# Redesigning a minibinder against a Nonomuraea DUF6968 protein

The starting design is a 78-residue minibinder with four helices. It rests its second and third helices against the target, a DUF6968 domain-containing protein from Nonomuraea. Nothing here has been measured: every structure and every effect on binding is a computed prediction.

Target sequence: MYEIAQRVLTLLTEPQREVTVTVGLPYEEPTGEWSCPYRIDGLAGWEHERKVSGVDSIQALEIVLTVVRSALEGSPEARDGLLVWEEFT

Starting binder sequence: SRKIIEKYTKKFKEILESDSPEAQAFINLLVPLAQKGLEKTVVLNIKTYAEQNKLPEKKKEELIKAGKEMVKELKEEN

The predicted pose of the binder on its target:
């Protein structure tokens, strides 16, 4: 994927680890729909390129942000209170 | 619309036969799309999920049917 956005979170394990969300540039499929690629490194099951689909590139971007939020919030790591994103100070 | 969302969340889980975080994130993606009446987008994402996870054609078709029914029932509730 051609990477366009990234977010780094901290996984509060011993030792601490990083969880990295990467979102790629939406692209048009030969069949006409738009795909938005993404991956989440540091979460088991998410550490490979995946994609979501939209009818246009903007919708694909909206959908990818929705699925990323759902993946992070629904993870065992988040349920255990171990996944933290801290704002810049 | 909470009863309809619960009905179809359960139905999607039954078709997928999976409790994985990926399956749950996928189901949670379909709900807001269906609430907005976005049937084409629901079907597109079911097809993409089925391709990426190599689902049997039968499961893919069951998911598509359920996704369309969810959109229809949510539309008729309003």
């Amino acid at each position: 994927m051609y990477e366009i956005a990234q977010r780094v979170l901290t996984l509060l394990t011993e030792p601490q680890r990083e969880v990295t969300v990467t979102v790629g540039l939406p692209y048009e499929e030969p069949t006409g729909e738009w795909s938005c690629p993404y991956r989440i490194d540091g979460l088991a099951g998410w550490e490979h390129e995946r994609k979501v689909s939209g009818v246009d590139s903007i919708q694909a971007l909206e959908i990818v942000l929705t699925v990323v939020r759902s993946a992070l919030e629904g993870s065992p790591e988040a349920r255990d209170g171990l996944l933290v994103w801290e704002e810049f100070t | 619309s909470r009863k309809i969302i619960e009905k179809y969340t359960k139905k999607f889980k039954e078709i997928l036969e999976s409790d994985s975080p990926e399956a749950q994130a996928f189901i949670n993606l379909l709900v807001p799309l269906a609430q907005k009446g976005l049937e084409k987008t629901v079907v597109l994402n079911i097809k993409t999920y089925a391709e990426q996870n190599k689902l049997p054609e039968k499961k893919k078709e069951e998911l598509i049917k359920a996704g369309k029914e969810m959109v229809k029932e949510l539309k008729e509730e309003n």

Binder helix 2 runs from a target loop onto a helical surface. At the loop, its Glu22 lies against target Gly45, Trp46 and Arg50, forming a salt bridge with the arginine, and its Ala25 also touches Trp46. Farther along, binder Asn28 hydrogen bonds to target Ser70. Binder Leu29 and Leu33 both cover target Ile63, with Leu29 also reaching target Thr66.

Binder helix 3 makes more polar contacts, many along a target strand. Its Asn45 hydrogen bonds to the backbone of target Ser53, its Thr48 to that serine's side chain, and its Gln52 to the backbone of target Lys51. Binder Thr41 adds a hydrogen bond to target Gln59, while binder Leu44 leans on target Glu33.

Each variant below is made from, and compared with, the best design so far, called the parent sequence.

1. Here T9I/M70Q/E77A is predicted to keep binding steady. Binder position 9 is in helix 1 and positions 70 and 77 are in helix 4, and none has a lasting contact with the target before or after substitution. The hydrogen bond from binder Asn28 to target Ser70 disappears at no apparent cost. The parent sequence stays as it is.

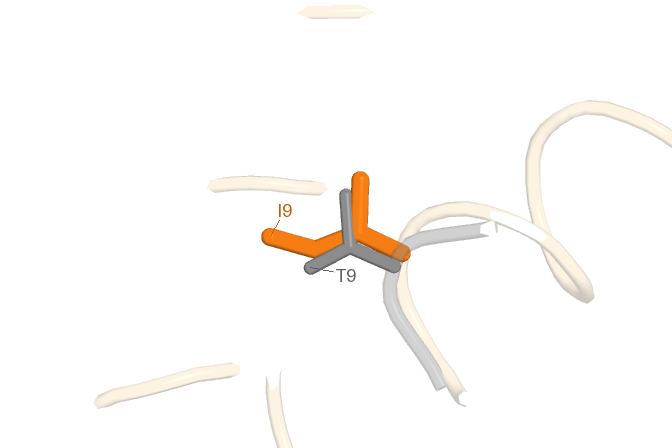
The T9I site, with the old side chain in gray and the new one in orange; target residues, blue in the close-ups, are too distant to be drawn here. In every panel, a dashed line is a polar contact in that particular model; the text follows the consensus of the predictions, so the two can differ.

2. For the L38D variant, predicted affinity for the target rises relative to the parent sequence. Leu38, in the loop between binder helices 2 and 3, only grazes target Gln59, whereas aspartate hydrogen bonds to it. A polar side chain is probably a better neighbor for the glutamine's amide than a greasy one. Binder Leu29 also trades target Thr66 for Val52 and Val67, and binder Glu22 leaves target Gly45. L38D is carried forward.

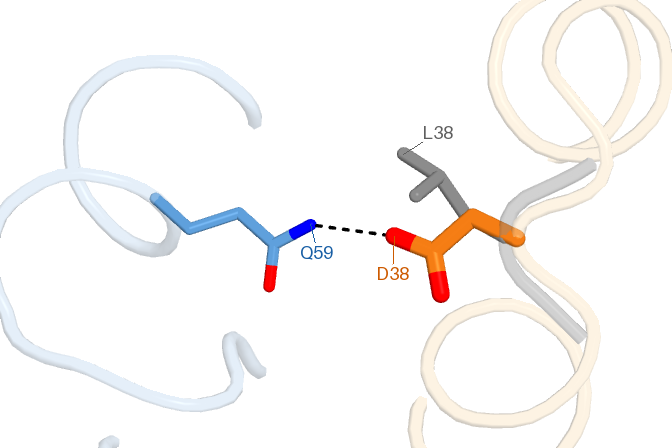
The L38D substitution beside target Gln59.

3. Under N45Q, modelled binding to the target is severely impaired. In binder helix 3, Asn45 both nestles against target Ser53 and hydrogen bonds to its backbone. Glutamine keeps the bond but rests against target Ile63 instead. Binder Leu29 loses target Val52 and binder Leu33 loses Ile63, although binder Pro21 and Leu44 gain contacts. Since the amide group is unchanged, the likely trouble is the extra methylene in a closely fitted site. Asn45 stays.

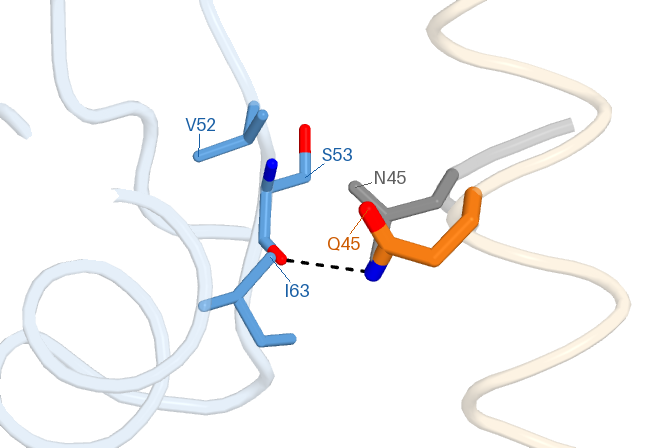
The N45Q substitution with target Val52, Ser53 and Ile63.

4. The P32A/L44V/E51D variant is expected to leave this binder about as able to bind the target as before. Position 32 in helix 2 stays out of contact. In helix 3, Val44 keeps leucine's contact with target Glu33 and adds target Ser53, while Asp51 gives up a faint touch on target Lys51. Elsewhere, binder Lys36 gains a salt bridge to target Glu62. The Leu29 and Leu33 contacts lost with N45Q vanish here too, so they are unlikely to explain that earlier drop alone. None of these substitutions is kept.

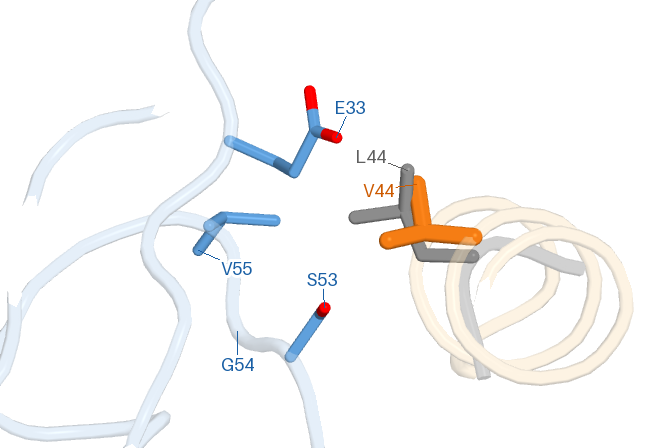
The L44V substitution with target Glu33, Ser53, Gly54 and Val55.

5. Here Q52W sharply lowers predicted binding. Gln52, in binder helix 3, lies along target Arg50 and Lys51 and hydrogen bonds to the lysine's backbone. Tryptophan finds no stable contact at all. Helix 2 rearranges its contacts as well, gaining some but losing others with target Trp46, Ile63 and Ser70. The bulky ring apparently cannot stand in for a slender amide beside the strand, and the parent sequence keeps Gln52.

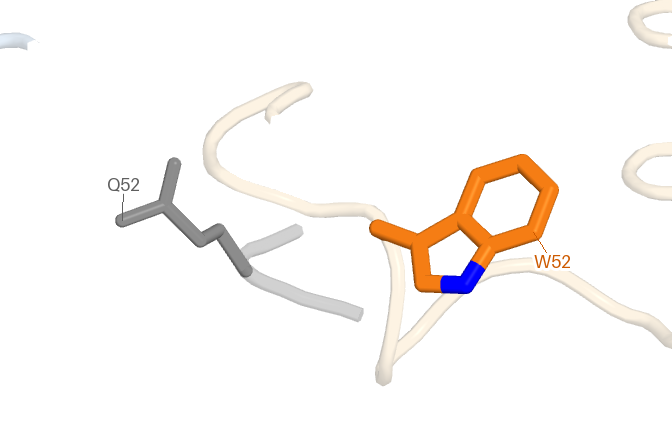
The Q52W site, with the old binder laid onto the new pose and no target residue near enough to draw.

6. For the D38E variant, computed affinity stays about level with the parent sequence. The longer acid in the binder loop loses the hydrogen bond to target Gln59 and merely brushes it. This suggests that the benefit of L38D does not rest on that bond alone, and that having an acidic or polar residue in place of leucine may matter more. Asp38 remains.

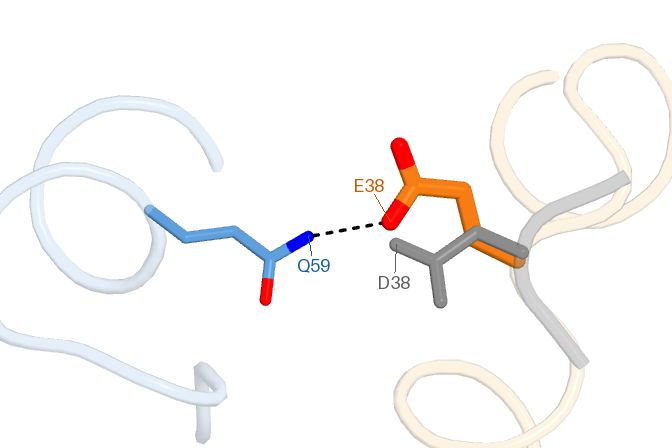
The D38E substitution beside target Gln59.

7. Predicted binding under N45T is greatly impaired. The variant has no reliable placement on the target, so its contacts cannot be read. Threonine is polar, but it is shorter than asparagine and branches next to the main chain, so it plausibly cannot reproduce the hydrogen bond from helix 3 to the backbone of target Ser53. The substitution is dropped.

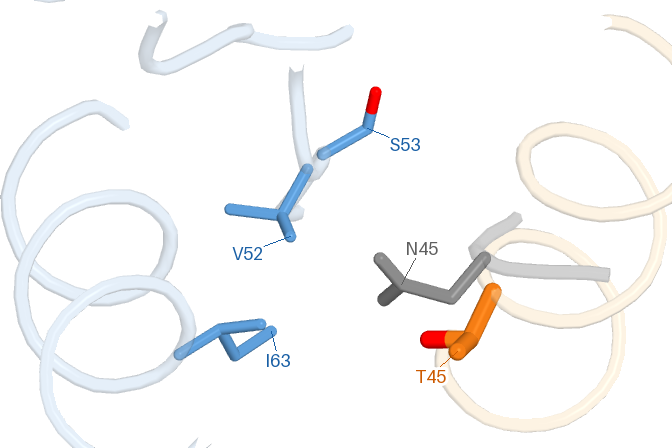
The N45T substitution with target Val52, Ser53 and Ile63.

8. The N45F variant is predicted to leave the binder far less able to bind the target. Again, no trustworthy arrangement of the complex emerges. A phenyl ring cannot replace asparagine's hydrogen bond to target Ser53, and it is probably too large for the space between helix and strand. The parent sequence is unchanged.

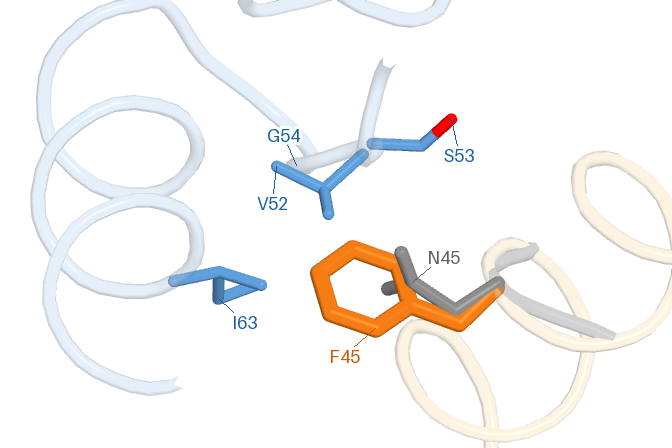
The N45F variant laid onto the parent's pose, with target Val52, Ser53, Gly54 and Ile63.

9. Here L44H lowers computed binding. Histidine sits against target Glu33 just as leucine does, but binder Lys40, a turn away on helix 3, loses a contact that it makes with target Val55 in the parent sequence. The contacts at position 44 itself do not explain the decline. Since valine is tolerated in variant 4, a reasonable inference is that this spot prefers an aliphatic side chain to a polar ring. Leu44 stays.

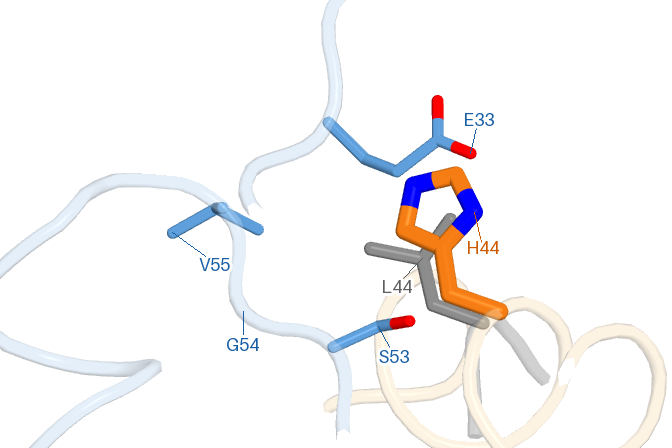
The L44H substitution with target Glu33, Ser53, Gly54 and Val55.

10. For the F26L/K40R/T41A variant, predicted affinity falls relative to the parent sequence. In binder helix 3, Ala41 lacks the hydroxyl that lets threonine hydrogen bond to target Gln59, and it hardly reaches that residue. Arg40 touches target Val55 as lysine does. Position 26 in helix 2 has no regular target contact either way, though nearby Ala25 and Leu29 lose target Trp46 and Val52, respectively. The missing hydrogen bond is a plausible cause, but the three substitutions are not tested separately. All are discarded.

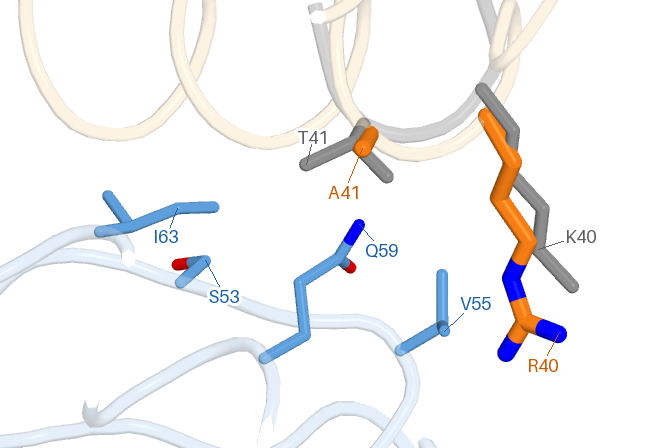
The T41A and K40R substitutions with target Ser53, Val55, Gln59 and Ile63.

11. Modelled binding under E22A is essentially preserved. Alanine in binder helix 2 still touches target Trp46 but gives up both the packing and the salt bridge with target Arg50. Meanwhile, binder Glu51 forms a salt bridge with target Lys51. Either the new pair compensates or the old one contributes little, as is common for charge pairs exposed to water. The parent sequence retains Glu22.

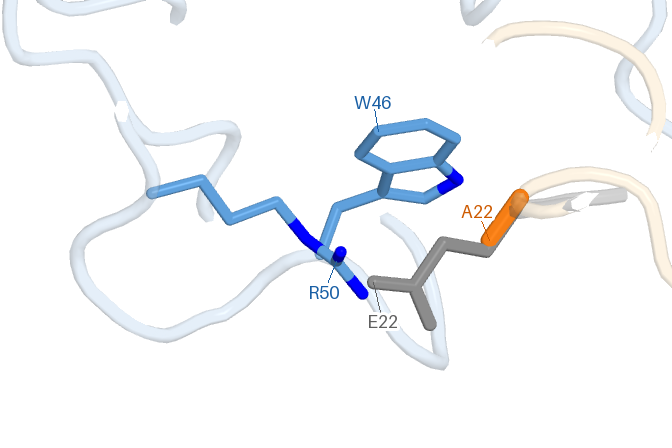
The E22A substitution with target Trp46 and Arg50.

12. The N45L variant is expected to leave the binder much less able to bind, and its position on the target cannot be assigned with confidence. Leucine is close to asparagine in size and shape, but its side chain cannot hydrogen bond to the backbone of target Ser53. Taken with glutamine, threonine and phenylalanine, this implies that binder position 45 needs both an amide and a particular reach. Asn45 is kept.

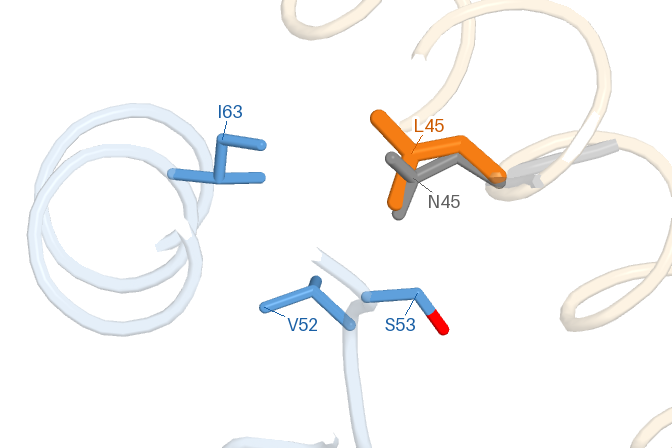
The N45L variant laid onto the parent's pose, with target Val52, Ser53 and Ile63.

13. Here E22D keeps predicted binding steady. Aspartate holds the salt bridge with target Arg50 but no longer lies snugly against that residue or target Trp46. This complements E22A, which keeps some packing and loses the charge, so binder position 22 appears forgiving. The substitution is not adopted.

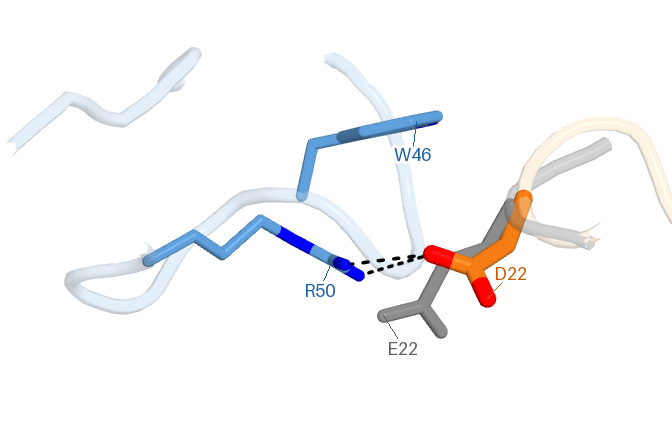
The E22D substitution with target Trp46 and Arg50.

14. For the T48D variant, computed affinity falls below that of the parent sequence. Thr48 in binder helix 3 rests on target Lys51 and hydrogen bonds to target Ser53. Aspartate replaces that packing with a salt bridge and bonds to both the side chain and backbone of the serine. These contacts look attractive and do not account for the result. Stripping water from a carboxylate may cost more than the new bonds repay. Thr48 stays.

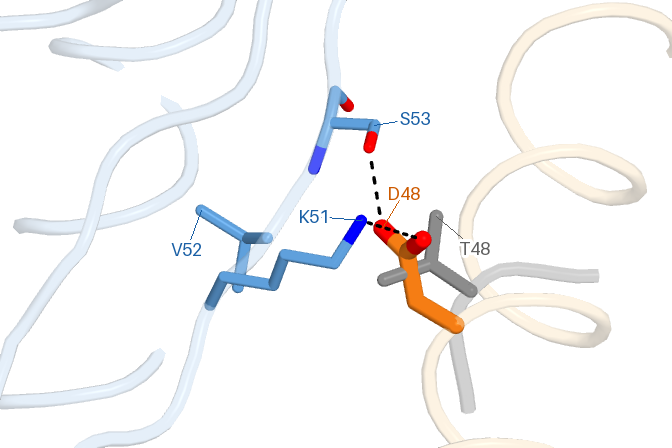
The T48D substitution with target Lys51, Val52 and Ser53.

15. Predicted binding to the target under N28D is improved. Asn28 in binder helix 2 already hydrogen bonds to target Ser70, and aspartate keeps that bond while also settling against the serine. A carboxylate is a strong acceptor for a hydroxyl group, which may explain the gain from so small a change in shape. N28D joins L38D in the parent sequence.

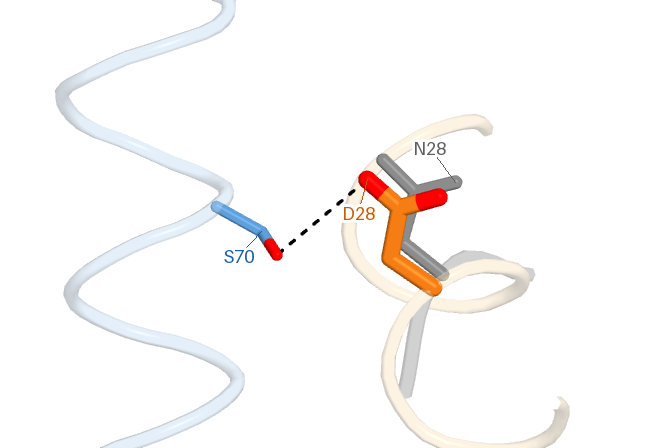
The N28D substitution beside target Ser70.

16. The A25V/P32K/K54G variant is predicted to leave the binder better able to bind the target. In helix 2, Ala25 touches target Trp46 and Ser70, and the larger valine extends this to target Val67 and Ala71, apparently filling a mostly nonpolar hollow. Lys32 replaces a proline that makes no steady contact and may strain the helix. It hydrogen bonds to target Ser70, while binder Asp28 loses its hold on that serine. Binder loop position 54 remains out of contact. Elsewhere, binder Pro21 gains target Trp46, binder Leu44 gains target Val55, and binder Leu29 loses target Val52. No single substitution can take the credit, and all three are carried forward.

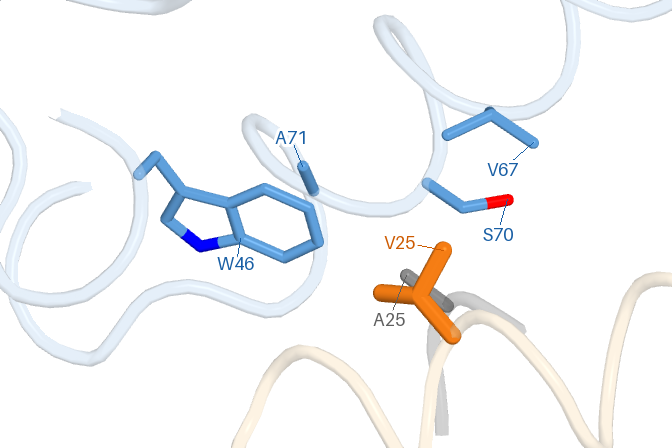
The A25V substitution with target Trp46, Val67, Ser70 and Ala71.

17. Here P21K leaves modelled binding about the same. Pro21, early in binder helix 2, sits against target Trp46. Lysine instead reaches target Pro76 and hydrogen bonds to the backbone of target Gly74. The exchange seems roughly even, and Pro21 stays.

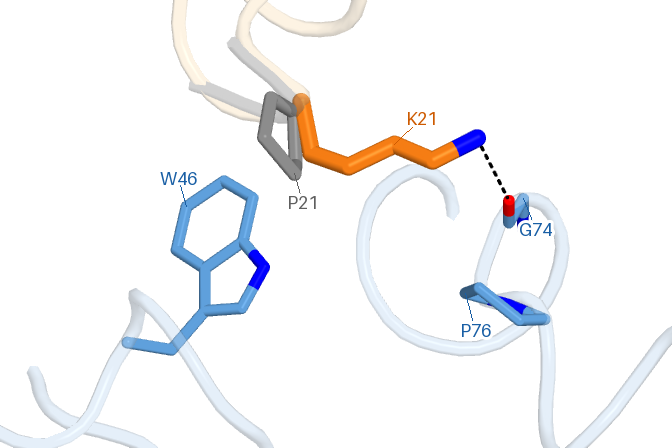
The P21K substitution with target Trp46, Gly74 and Pro76.

The best design overall is variant 16, which carries A25V/N28D/P32K/L38D/K54G relative to the start. Its predicted binding is far better than that of the starting design, and its interface is modelled with confidence.

Final binder sequence: SRKIIEKYTKKFKEILESDSPEAQVFIDLLVKLAQKGDEKTVVLNIKTYAEQNGLPEKKKEELIKAGKEMVKELKEEN

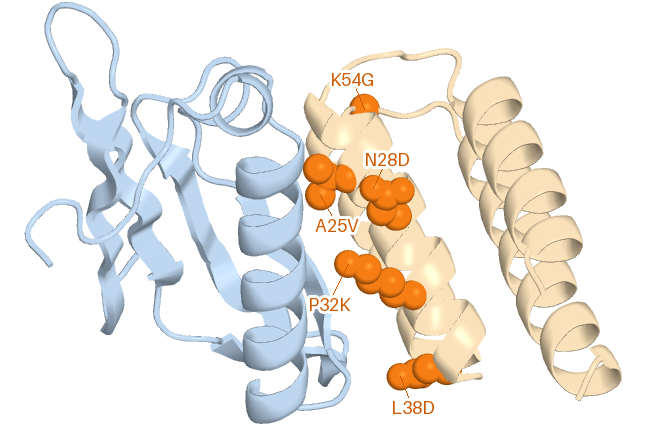
The whole final complex, with the target in pale blue, the binder in pale orange and the side chains that differ from the start as orange spheres.

Above all, the predictions favor a binder that places well-fitted polar side chains along the target strand from Arg50 to Ser53. Binder Asn45 and Gln52 both hydrogen bond to its backbone, and every replacement tried at either position causes a large predicted loss. Between them, neutral Thr48 is preferred to aspartate, and nearby position 44 suits leucine or, apparently, valine. Beside target Gln59, the predictions favor an acidic residue at binder position 38 and probably the hydroxyl of Thr41.

On binder helix 2, the favored design covers target Trp46, Ile63, Val67 and Ala71 with nonpolar Val25, Leu29 and Leu33, and offers target Ser70 a polar partner. Asp28 helps on its own, while the support for Val25 and Lys32 comes from a combined variant. Binder positions 21 and 22 leave room for variation. The substitutions to avoid are those that alter the length or chemistry of Asn45, or put a bulky ring at position 52, aspartate at 48 or histidine at 44.